# Designing a minibinder against a GmrSD N-terminal domain

A surface that mixes exposed backbone, aromatic rings and charged groups poses a chemical problem: a binder must cover the nonpolar patches while replacing the hydrogen bonds that polar groups had made with water. The target here was such a surface on a GmrSD restriction endonuclease N-terminal domain-containing protein from a termite gut metagenome. The 64-residue starting binder met it with its first helix, third strand and C-terminal tail.

Target sequence: MKTFNITAIKPNLPFKIAHQNVTFPSVRMFLSSEYNYQIDYDIYLETYGINLQRDFVWSEFQKQQFVLSILKGINIPQVAAVIYSPDDKTDVYMIVDGKQRFSALFDFVANKFPISCENELFYFDELPTDVKNFLLRFEFQGQAAYSYPDKKISDAGLIQWFRLLNFAGTEQEKEHIELLKSKLQ

Starting binder: SEEEDEENRRFAEYVARHQERHFKGLYPSERVEFSSDFSVERLILTLRVRVGDGPVLIFNIQIN

Co-folded model of the target and the binder:
């Protein structure tokens, strides 16, 4: 008789994950909060000499469509980060998944590209105040792990988590995931 | 095990602390009532947040 063992399937990560419904600080809090919130978009794995995420950048069209999705109120895919606190007034969000989504929103709020509405282009500063405030108060949701001073999350652990998050990724993502996998050997 | 339960409680407390700071920072001019409860048996952290005179918002966070 076959016995299904769910424990054998669960991820064997060397750290805990809050794997749903974690709310990240709003855009406004990252930009201007008295508490110092920082984003690390480009996790570099010192142990292996390679970036965790590929250096792939969304096109302007993809960035525009993402910002429009936020305004439309449709479901935004969850992100993932490791949080650590280098001092008692600073939290650093190391983006494990969702780098392009974070950068698209922050680039738009920084007036780096416009969005289209009724065949007209609008930069962030050209939007009505209530729309600007909606974007500034926007909060990504997703998964979080915490890196403690006495129990830091290792580069190998980051690769393990990243591989789980990107199991069904694009062909480009699969190639990078295989390179990362080879570093664990 | 008791050691894994303690690790899960520590993690849940860390999540709750960061979430509390987040909500209070989001509404700096409002009274923010925040509480949390962690079920080590279910591995669920429940956050209850009330901003001003608004409704209590409930967030359930799964940990593993």
């Amino acid at each position: 008789m076959k016995t299904f063992n769910i424990t054998a399937i669960k991820p064997n990560l060397p750290f805990k994950i809050a794997h749903q419904n974690v709310t990240f600080p709003s855009v406004r809090m990252f930009l201007s909060s008295e508490y110092n919130y920082q984003i690390d978009y480009d996790i570099y794995l010192e142990t292996y000499g390679i970036n965790l995420q590929r250096d792939f950048v969304w096109s302007e069209f993809q960035k525009q469509q993402f910002v429009l999705s936020i305004l439309k109120g449709i479901n935004i895919p969850q992100v993932a980060a490791v949080i650590y606190s280098p001092d008692d007034k600073t939290d650093v969000y190391m983006i494990v998944d969702g780098k392009q989504r974070f950068s698209a929103l922050f680039d738009f709020v920084a007036n780096k590209f416009p969005i289209s509405c009724e065949n007209e282009l609008f930069y962030f500063d050209e939007l009505p105040t209530d729309v600007k405030n909606f974007l500034l108060r926007f909060e990504f949701q997703g998964q979080a792990a915490y890196s403690y001073p006495d129990k830091k999350i290792s580069d190998a652990g980051l690769i393990q988590w990243f591989r789980l998050l990107n199991f069904a990724g694009t062909e480009q993502e699969k190639e990078h995931i295989e390179l990362l996998k080879s570093k664990l050997q | 095990s008791e050691e894994e339960d303690e690790e899960n409680r520590r993690f849940a407390e860390y999540v709750a602390r960061h979430q509390e700071r987040h909500f209070k920072g989001l509404y700096p001019s409002e009274r923010v009532e925040f509480s949390s409860d962690f079920s080590v048996e279910r591995l669920i952290l429940t956050l209850r947040v009330r901003v001003g005179d608004g409704p209590v918002l409930i967030f359930n966070i799964q940990i593993n």

All structures were computed, and changes in binding reflect how a structure prediction model rated each interface, not any measurement. Each step began from the best design so far and was compared with it.

## 1. Position 7

The first change was E to I at position 7, in the binder's helix. The glutamate had packed against target K16 and formed a salt bridge with target K151.

The change was predicted to be strongly deleterious and was dropped. The variant could not be placed on the target with confidence. Losing an acid between lysines may have contributed, but there were no reliable contacts to inspect.

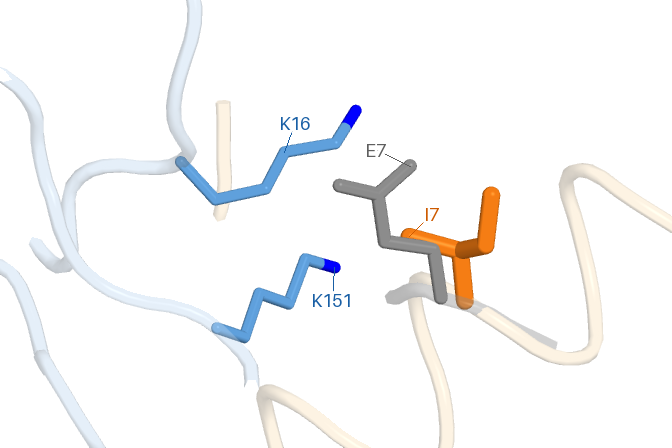
E to I at position 7 beside target K16 and K151, with the old side chain gray, the new one orange and target residues blue. Only one of the repeated predictions is pictured each time, with dashes for its possible hydrogen bonds; the text follows the consensus of the predictions, so the two can differ.

## 2. Position 15

Next came V to M at position 15, where the helix rested on target Y146.

The predicted effect was neutral, so valine stayed. Methionine kept that contact and also reached target A18 and V22. There seemed to be room for a longer nonpolar side chain, but little reward for filling it.

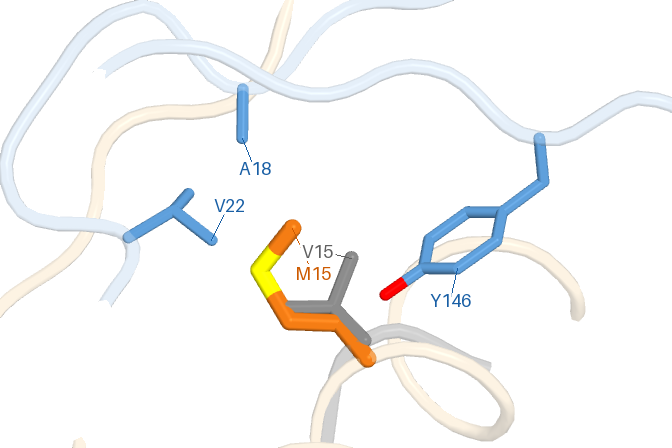
V to M at position 15, with target A18, V22 and Y146.

## 3. Position 25

This step changed G to R at position 25, farther along the helix. Glycine had only grazed target M29.

The modelled interface improved, and arginine was carried forward. It lay against target Y35, hydrogen-bonded to Y37 and the D88 backbone, and formed a salt bridge with D91. Binder R21 gave up its contacts with Y35. A long cationic side chain probably suited this patch because it could both cover a ring and donate hydrogen bonds to nearby oxygens.

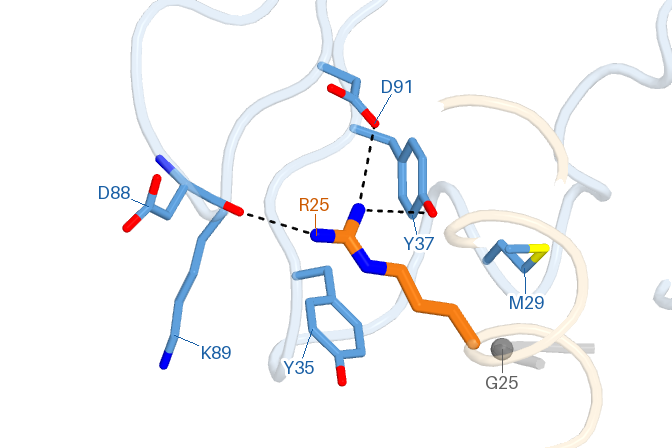
G to R at position 25, with target M29, Y35, Y37, D88 and D91.

## 4. Position 64

At the binder's C-terminus, the change was N to Y at position 64. Asparagine had packed against and hydrogen-bonded to target H19, while its backbone paired with that of I17.

The modelled interface deteriorated, and asparagine remained. Tyrosine preserved the backbone pairing and touched target K10, P11 and H19, but the hydrogen bond to H19 disappeared, as did the salt bridge from binder E4 to target K16. The added packing may not have repaid those losses.

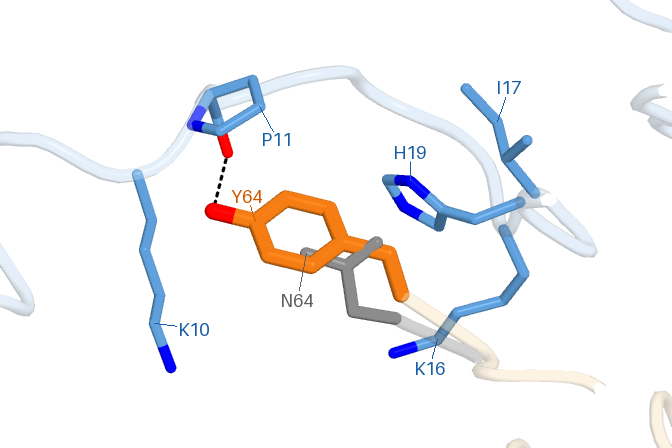
N to Y at position 64, with target K10, P11, I17 and H19.

## 5. Position 26

Back on the helix, the change was L to K at position 26. Leucine had lain against target M29 and E139.

This was predicted to be beneficial, and lysine joined the best design so far. It retained the packing and added a salt bridge with E139. Its hydrocarbon stem probably did leucine's job while its amine complemented the acid.

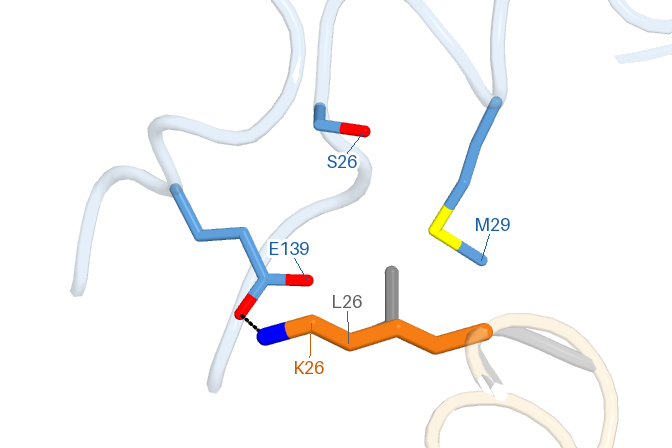
L to K at position 26, with target M29 and E139.

## 6. Positions 22 and 61

This step combined H to S at position 22 with I to H at position 61. The helical histidine had touched target T23 and M29 and hydrogen-bonded to E139. The isoleucine, on the third strand, had packed against target A18 and N21.

The modelled interface deteriorated sharply, and neither change was kept. Serine scarcely reached M29. The new histidine touched target N21 and V22 and bonded to the Q20 backbone, but left A18, and binder N60 lost its backbone hydrogen bond to N21. Both helix and strand were disturbed, so either change could have been responsible.

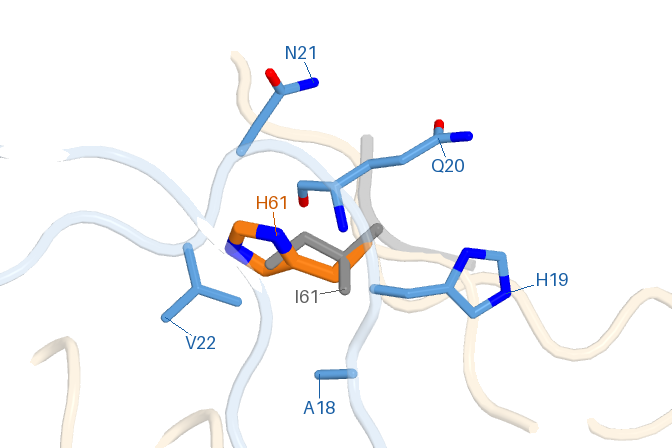
I to H at position 61, with target A18, Q20, N21 and V22.

## 7. Positions 14 and 64

Here Y to W at position 14 accompanied N to F at position 64. The helical tyrosine had packed against target Y146 and Y148, and the terminal asparagine had bonded to H19 and the I17 backbone.

Together they were predicted to be neutral and were set aside. Tryptophan touched target I83 and Y146, while binder V15 and H18 lost contact with Y146. Phenylalanine kept the backbone pairing and packed against target P11, I17 and H19. The larger rings appeared to redistribute contacts, though opposing effects could have cancelled.

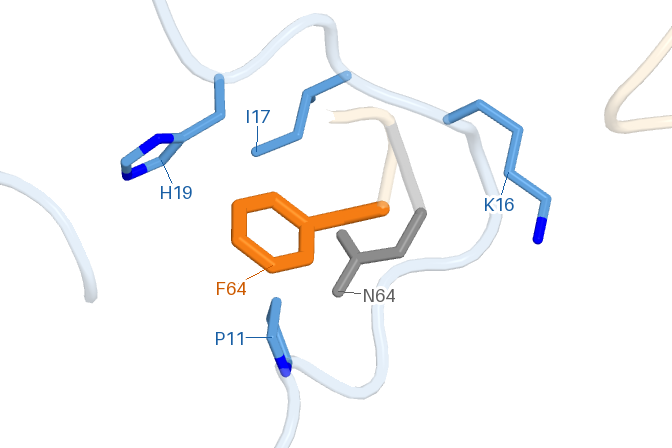
N to F at position 64, with target P11, I17 and H19.

## 8. Position 14

The next change was Y to E at position 14 alone, replacing the ring that lay against target Y146 and Y148.

The modelled interface held about level, and tyrosine stayed. Glutamate touched the same target tyrosines and hydrogen-bonded to Y148. This suggested that the binder did not need an aromatic ring there.

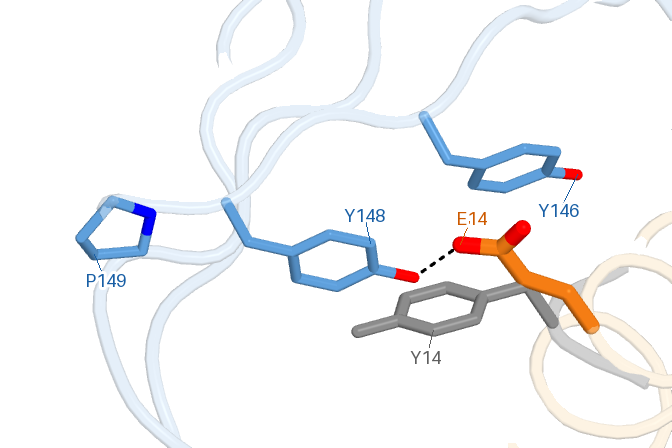
Y to E at position 14, with target Y146 and Y148.

## 9. Positions 14 and 57

This step paired Y to L at position 14 with L to Q at position 57. The tyrosine had contacted target Y146 and Y148, whereas the leucine, on the third strand, had no persistent contact with the target.

The modelled interface improved, and both changes were carried forward. The new leucine packed against the same tyrosines, and glutamine stayed clear of the target. Binder V15 and I63 gained contact with target A18, and binder H18 exchanged a hydrogen bond to Y93 for one to D91, although binder E4 and E7 lost their salt bridges. The helix may have settled better around leucine, but an indirect effect of glutamine could not be excluded.

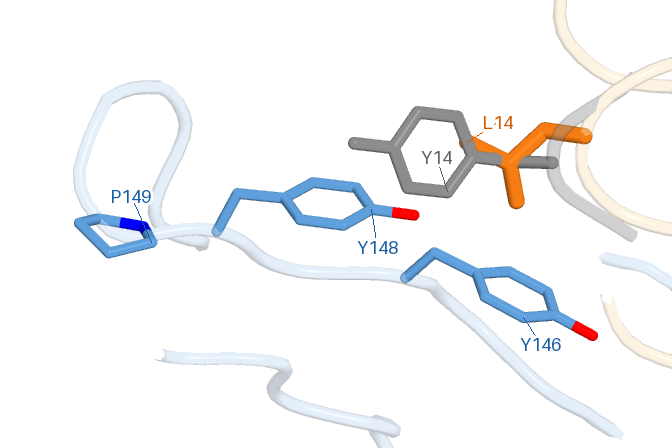
Y to L at position 14, with target Y146 and Y148.

## 10. Positions 7 and 19

Two helix changes came together, E to Q at position 7 and Q to F at position 19. The glutamate by now only brushed target K16. The glutamine had packed against target V22 and T23 and hydrogen-bonded to the T23 backbone.

The pair was predicted to be strongly deleterious and was discarded. The new glutamine made only glancing contacts, and phenylalanine touched just V22. Losing the backbone hydrogen bond was a plausible cause, but the acid at position 7 had also been removed, as in step 1.

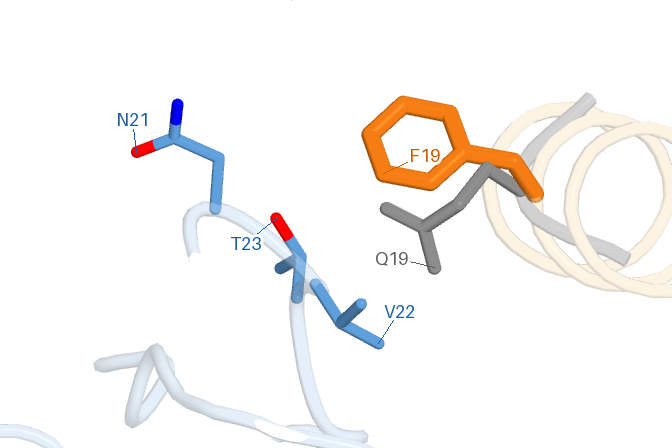
Q to F at position 19, with target N21, V22 and T23.

## 11. Position 23

The change was F to M at position 23, where the binder's helix touched target T23.

The modelled interface deteriorated, so phenylalanine was retained. Methionine still touched T23, and the contacts did not explain the difference.

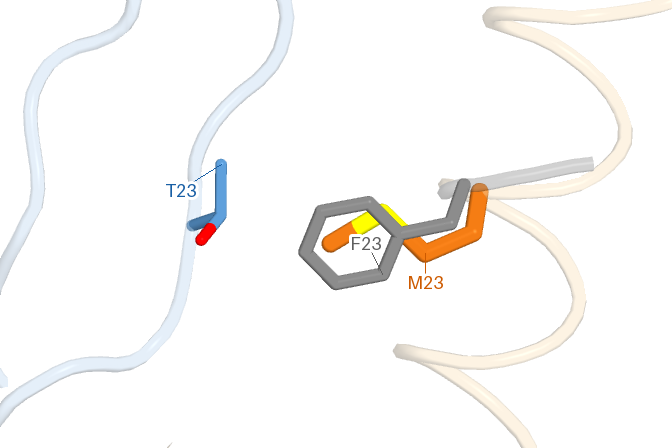
F to M at position 23, with target T23.

## 12. Position 25

This step changed R to F at position 25. In the best design so far, arginine packed against target Y35 and hydrogen-bonded to Y37.

A large deterioration was predicted, and arginine stayed. Phenylalanine touched target M29, S32, E34, Y35 and Y37, but could not supply the hydrogen bond. Broader packing apparently did not substitute for a charged donor.

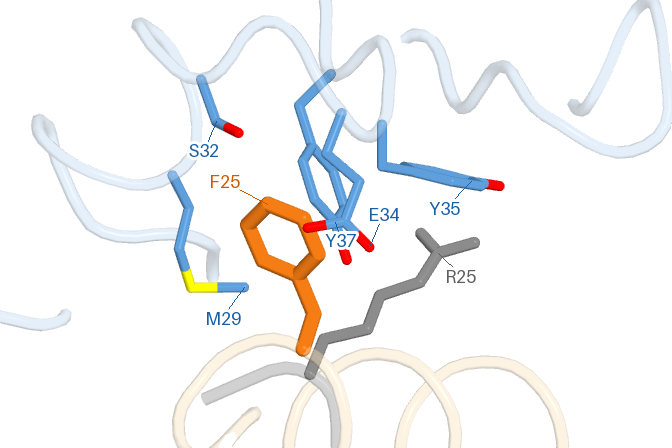
R to F at position 25, with target M29, S32, E34, Y35 and Y37.

## 13. Positions 26 and 61

Here K to R at position 26 came with I to W at position 61. Lysine had packed against target M29 and formed a salt bridge with E139, while isoleucine had covered target A18, N21 and V22.

The modelled interface deteriorated greatly, and both were dropped. Arginine reproduced lysine's contacts. Tryptophan lost A18, and binder L14 and Q19 lost packing against target Y146 and V22, respectively. The bulky ring may have displaced the helix, although neither change was tested alone.

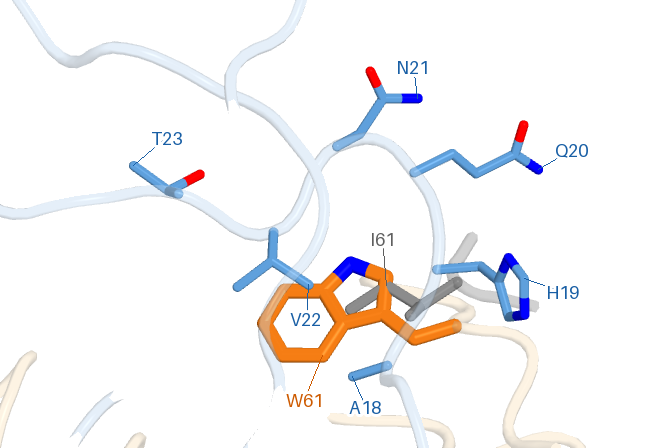
I to W at position 61, with target A18, N21 and V22.

## 14. Positions 23 and 59

This step combined F to S at position 23 with F to H at position 59. The helical ring had packed against target T23, and the strand's ring had lightly touched target N21, T23 and Q141.

The combination was predicted to be strongly deleterious and was not kept. No reliable bound arrangement emerged. The phenylalanines may have supported the binder's own fold, but their separate roles remained unresolved.

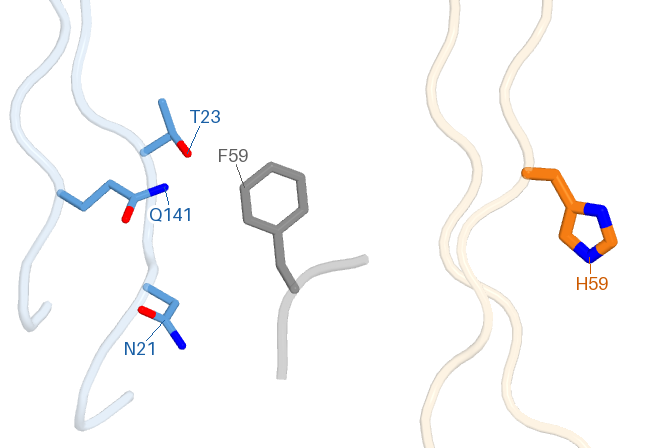
F to H at position 59, overlaid on the earlier design's pose, with target N21, T23 and Q141.

## 15. Position 11

The change was F to M at position 11, whose ring sat on the helix against target K16, I17, A18 and Y146.

The prediction was neutral, and phenylalanine remained. Methionine reached the same residues, suggesting that nonpolar bulk mattered more here than aromaticity.

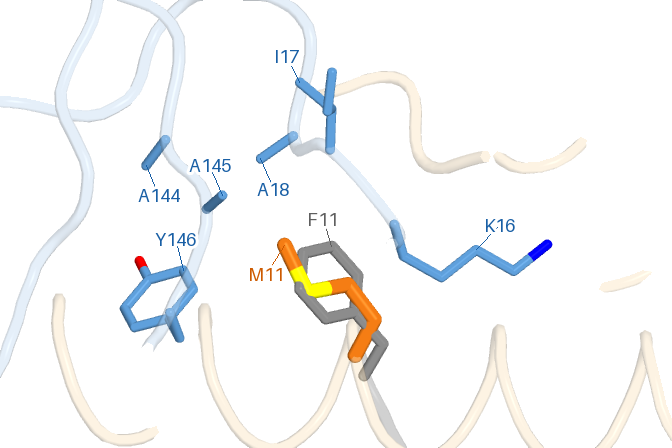
F to M at position 11, with target K16, I17, A18 and Y146.

## 16. Position 18

Next was H to F at position 18. This helical histidine had packed against target I83 and Y146 and hydrogen-bonded to D91.

The modelled interface deteriorated markedly, so histidine stayed. Phenylalanine preserved the packing but lost the hydrogen bond. Although binder R25 gained a salt bridge with D91, the site probably needed a polar ring beside that acid.

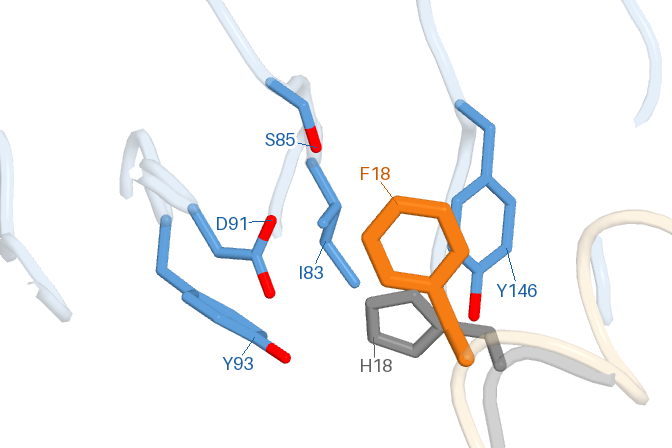
H to F at position 18, with target I83, D91 and Y146.

## 17. Positions 8 and 25

This step joined N to Y at position 8 with R to E at position 25, both on the helix. Asparagine had hydrogen-bonded to target K16, and arginine had engaged target Y35 and Y37.

The pair was predicted to be strongly deleterious and was rejected. Tyrosine merely packed against K16. Glutamate touched target M29 and bonded to S33 and Y37, but left Y35. Reversing the charge near target D91 may have been costly, though the lost bond to K16 could also have contributed.

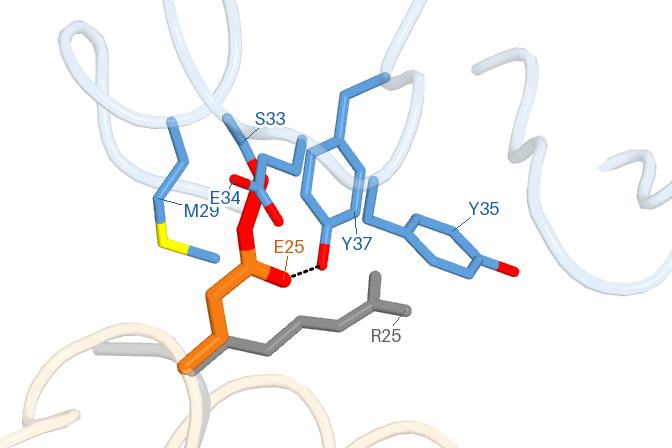
R to E at position 25, with target M29, S33, Y35 and Y37.

## What the target favored

The overall best design came from step 9. It carried G to R at position 25, L to K at position 26, Y to L at position 14 and L to Q at position 57. Its predicted interface was confident and far better than the starting one.

Final binder: SEEEDEENRRFAELVARHQERHFKRKYPSERVEFSSDFSVERLILTLRVRVGDGPVQIFNIQIN

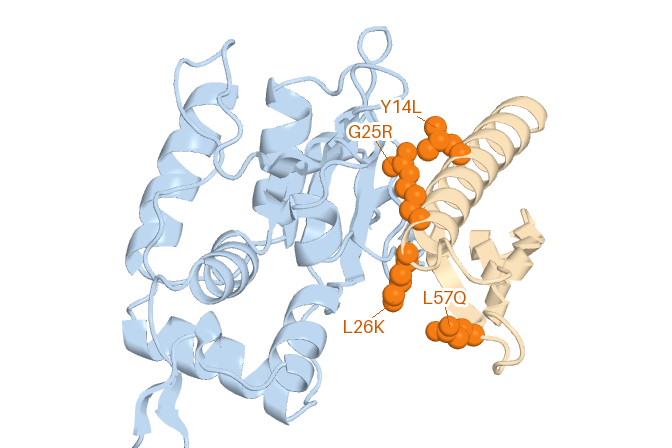
The final complex, with the target pale blue, the binder pale orange and side chains that differ from the start as orange spheres.

The predictions favored nonpolar packing by binder F11, L14 and V15 around target A18, Y146 and Y148, with methionine tolerated at 11 or 15. Farther along the helix, they favored side chains that both packed and made polar bonds: binder H18 at target D91, R25 at Y35 and Y37, and K26 at M29 and E139. Binder F23 was preferred to methionine against target T23.

Binder N60, Q62 and N64 held the target's I17 to N21 loop through backbone hydrogen bonds, with I61 packed alongside. Evidence from paired changes more tentatively supported keeping I61 and the hydrogen-bonding N8, Q19 and H22. Above all, the predictions argued against putting isoleucine in place of the acid at position 7, or phenylalanine in place of the donors at 18 and 25, even where the ring offered more packing.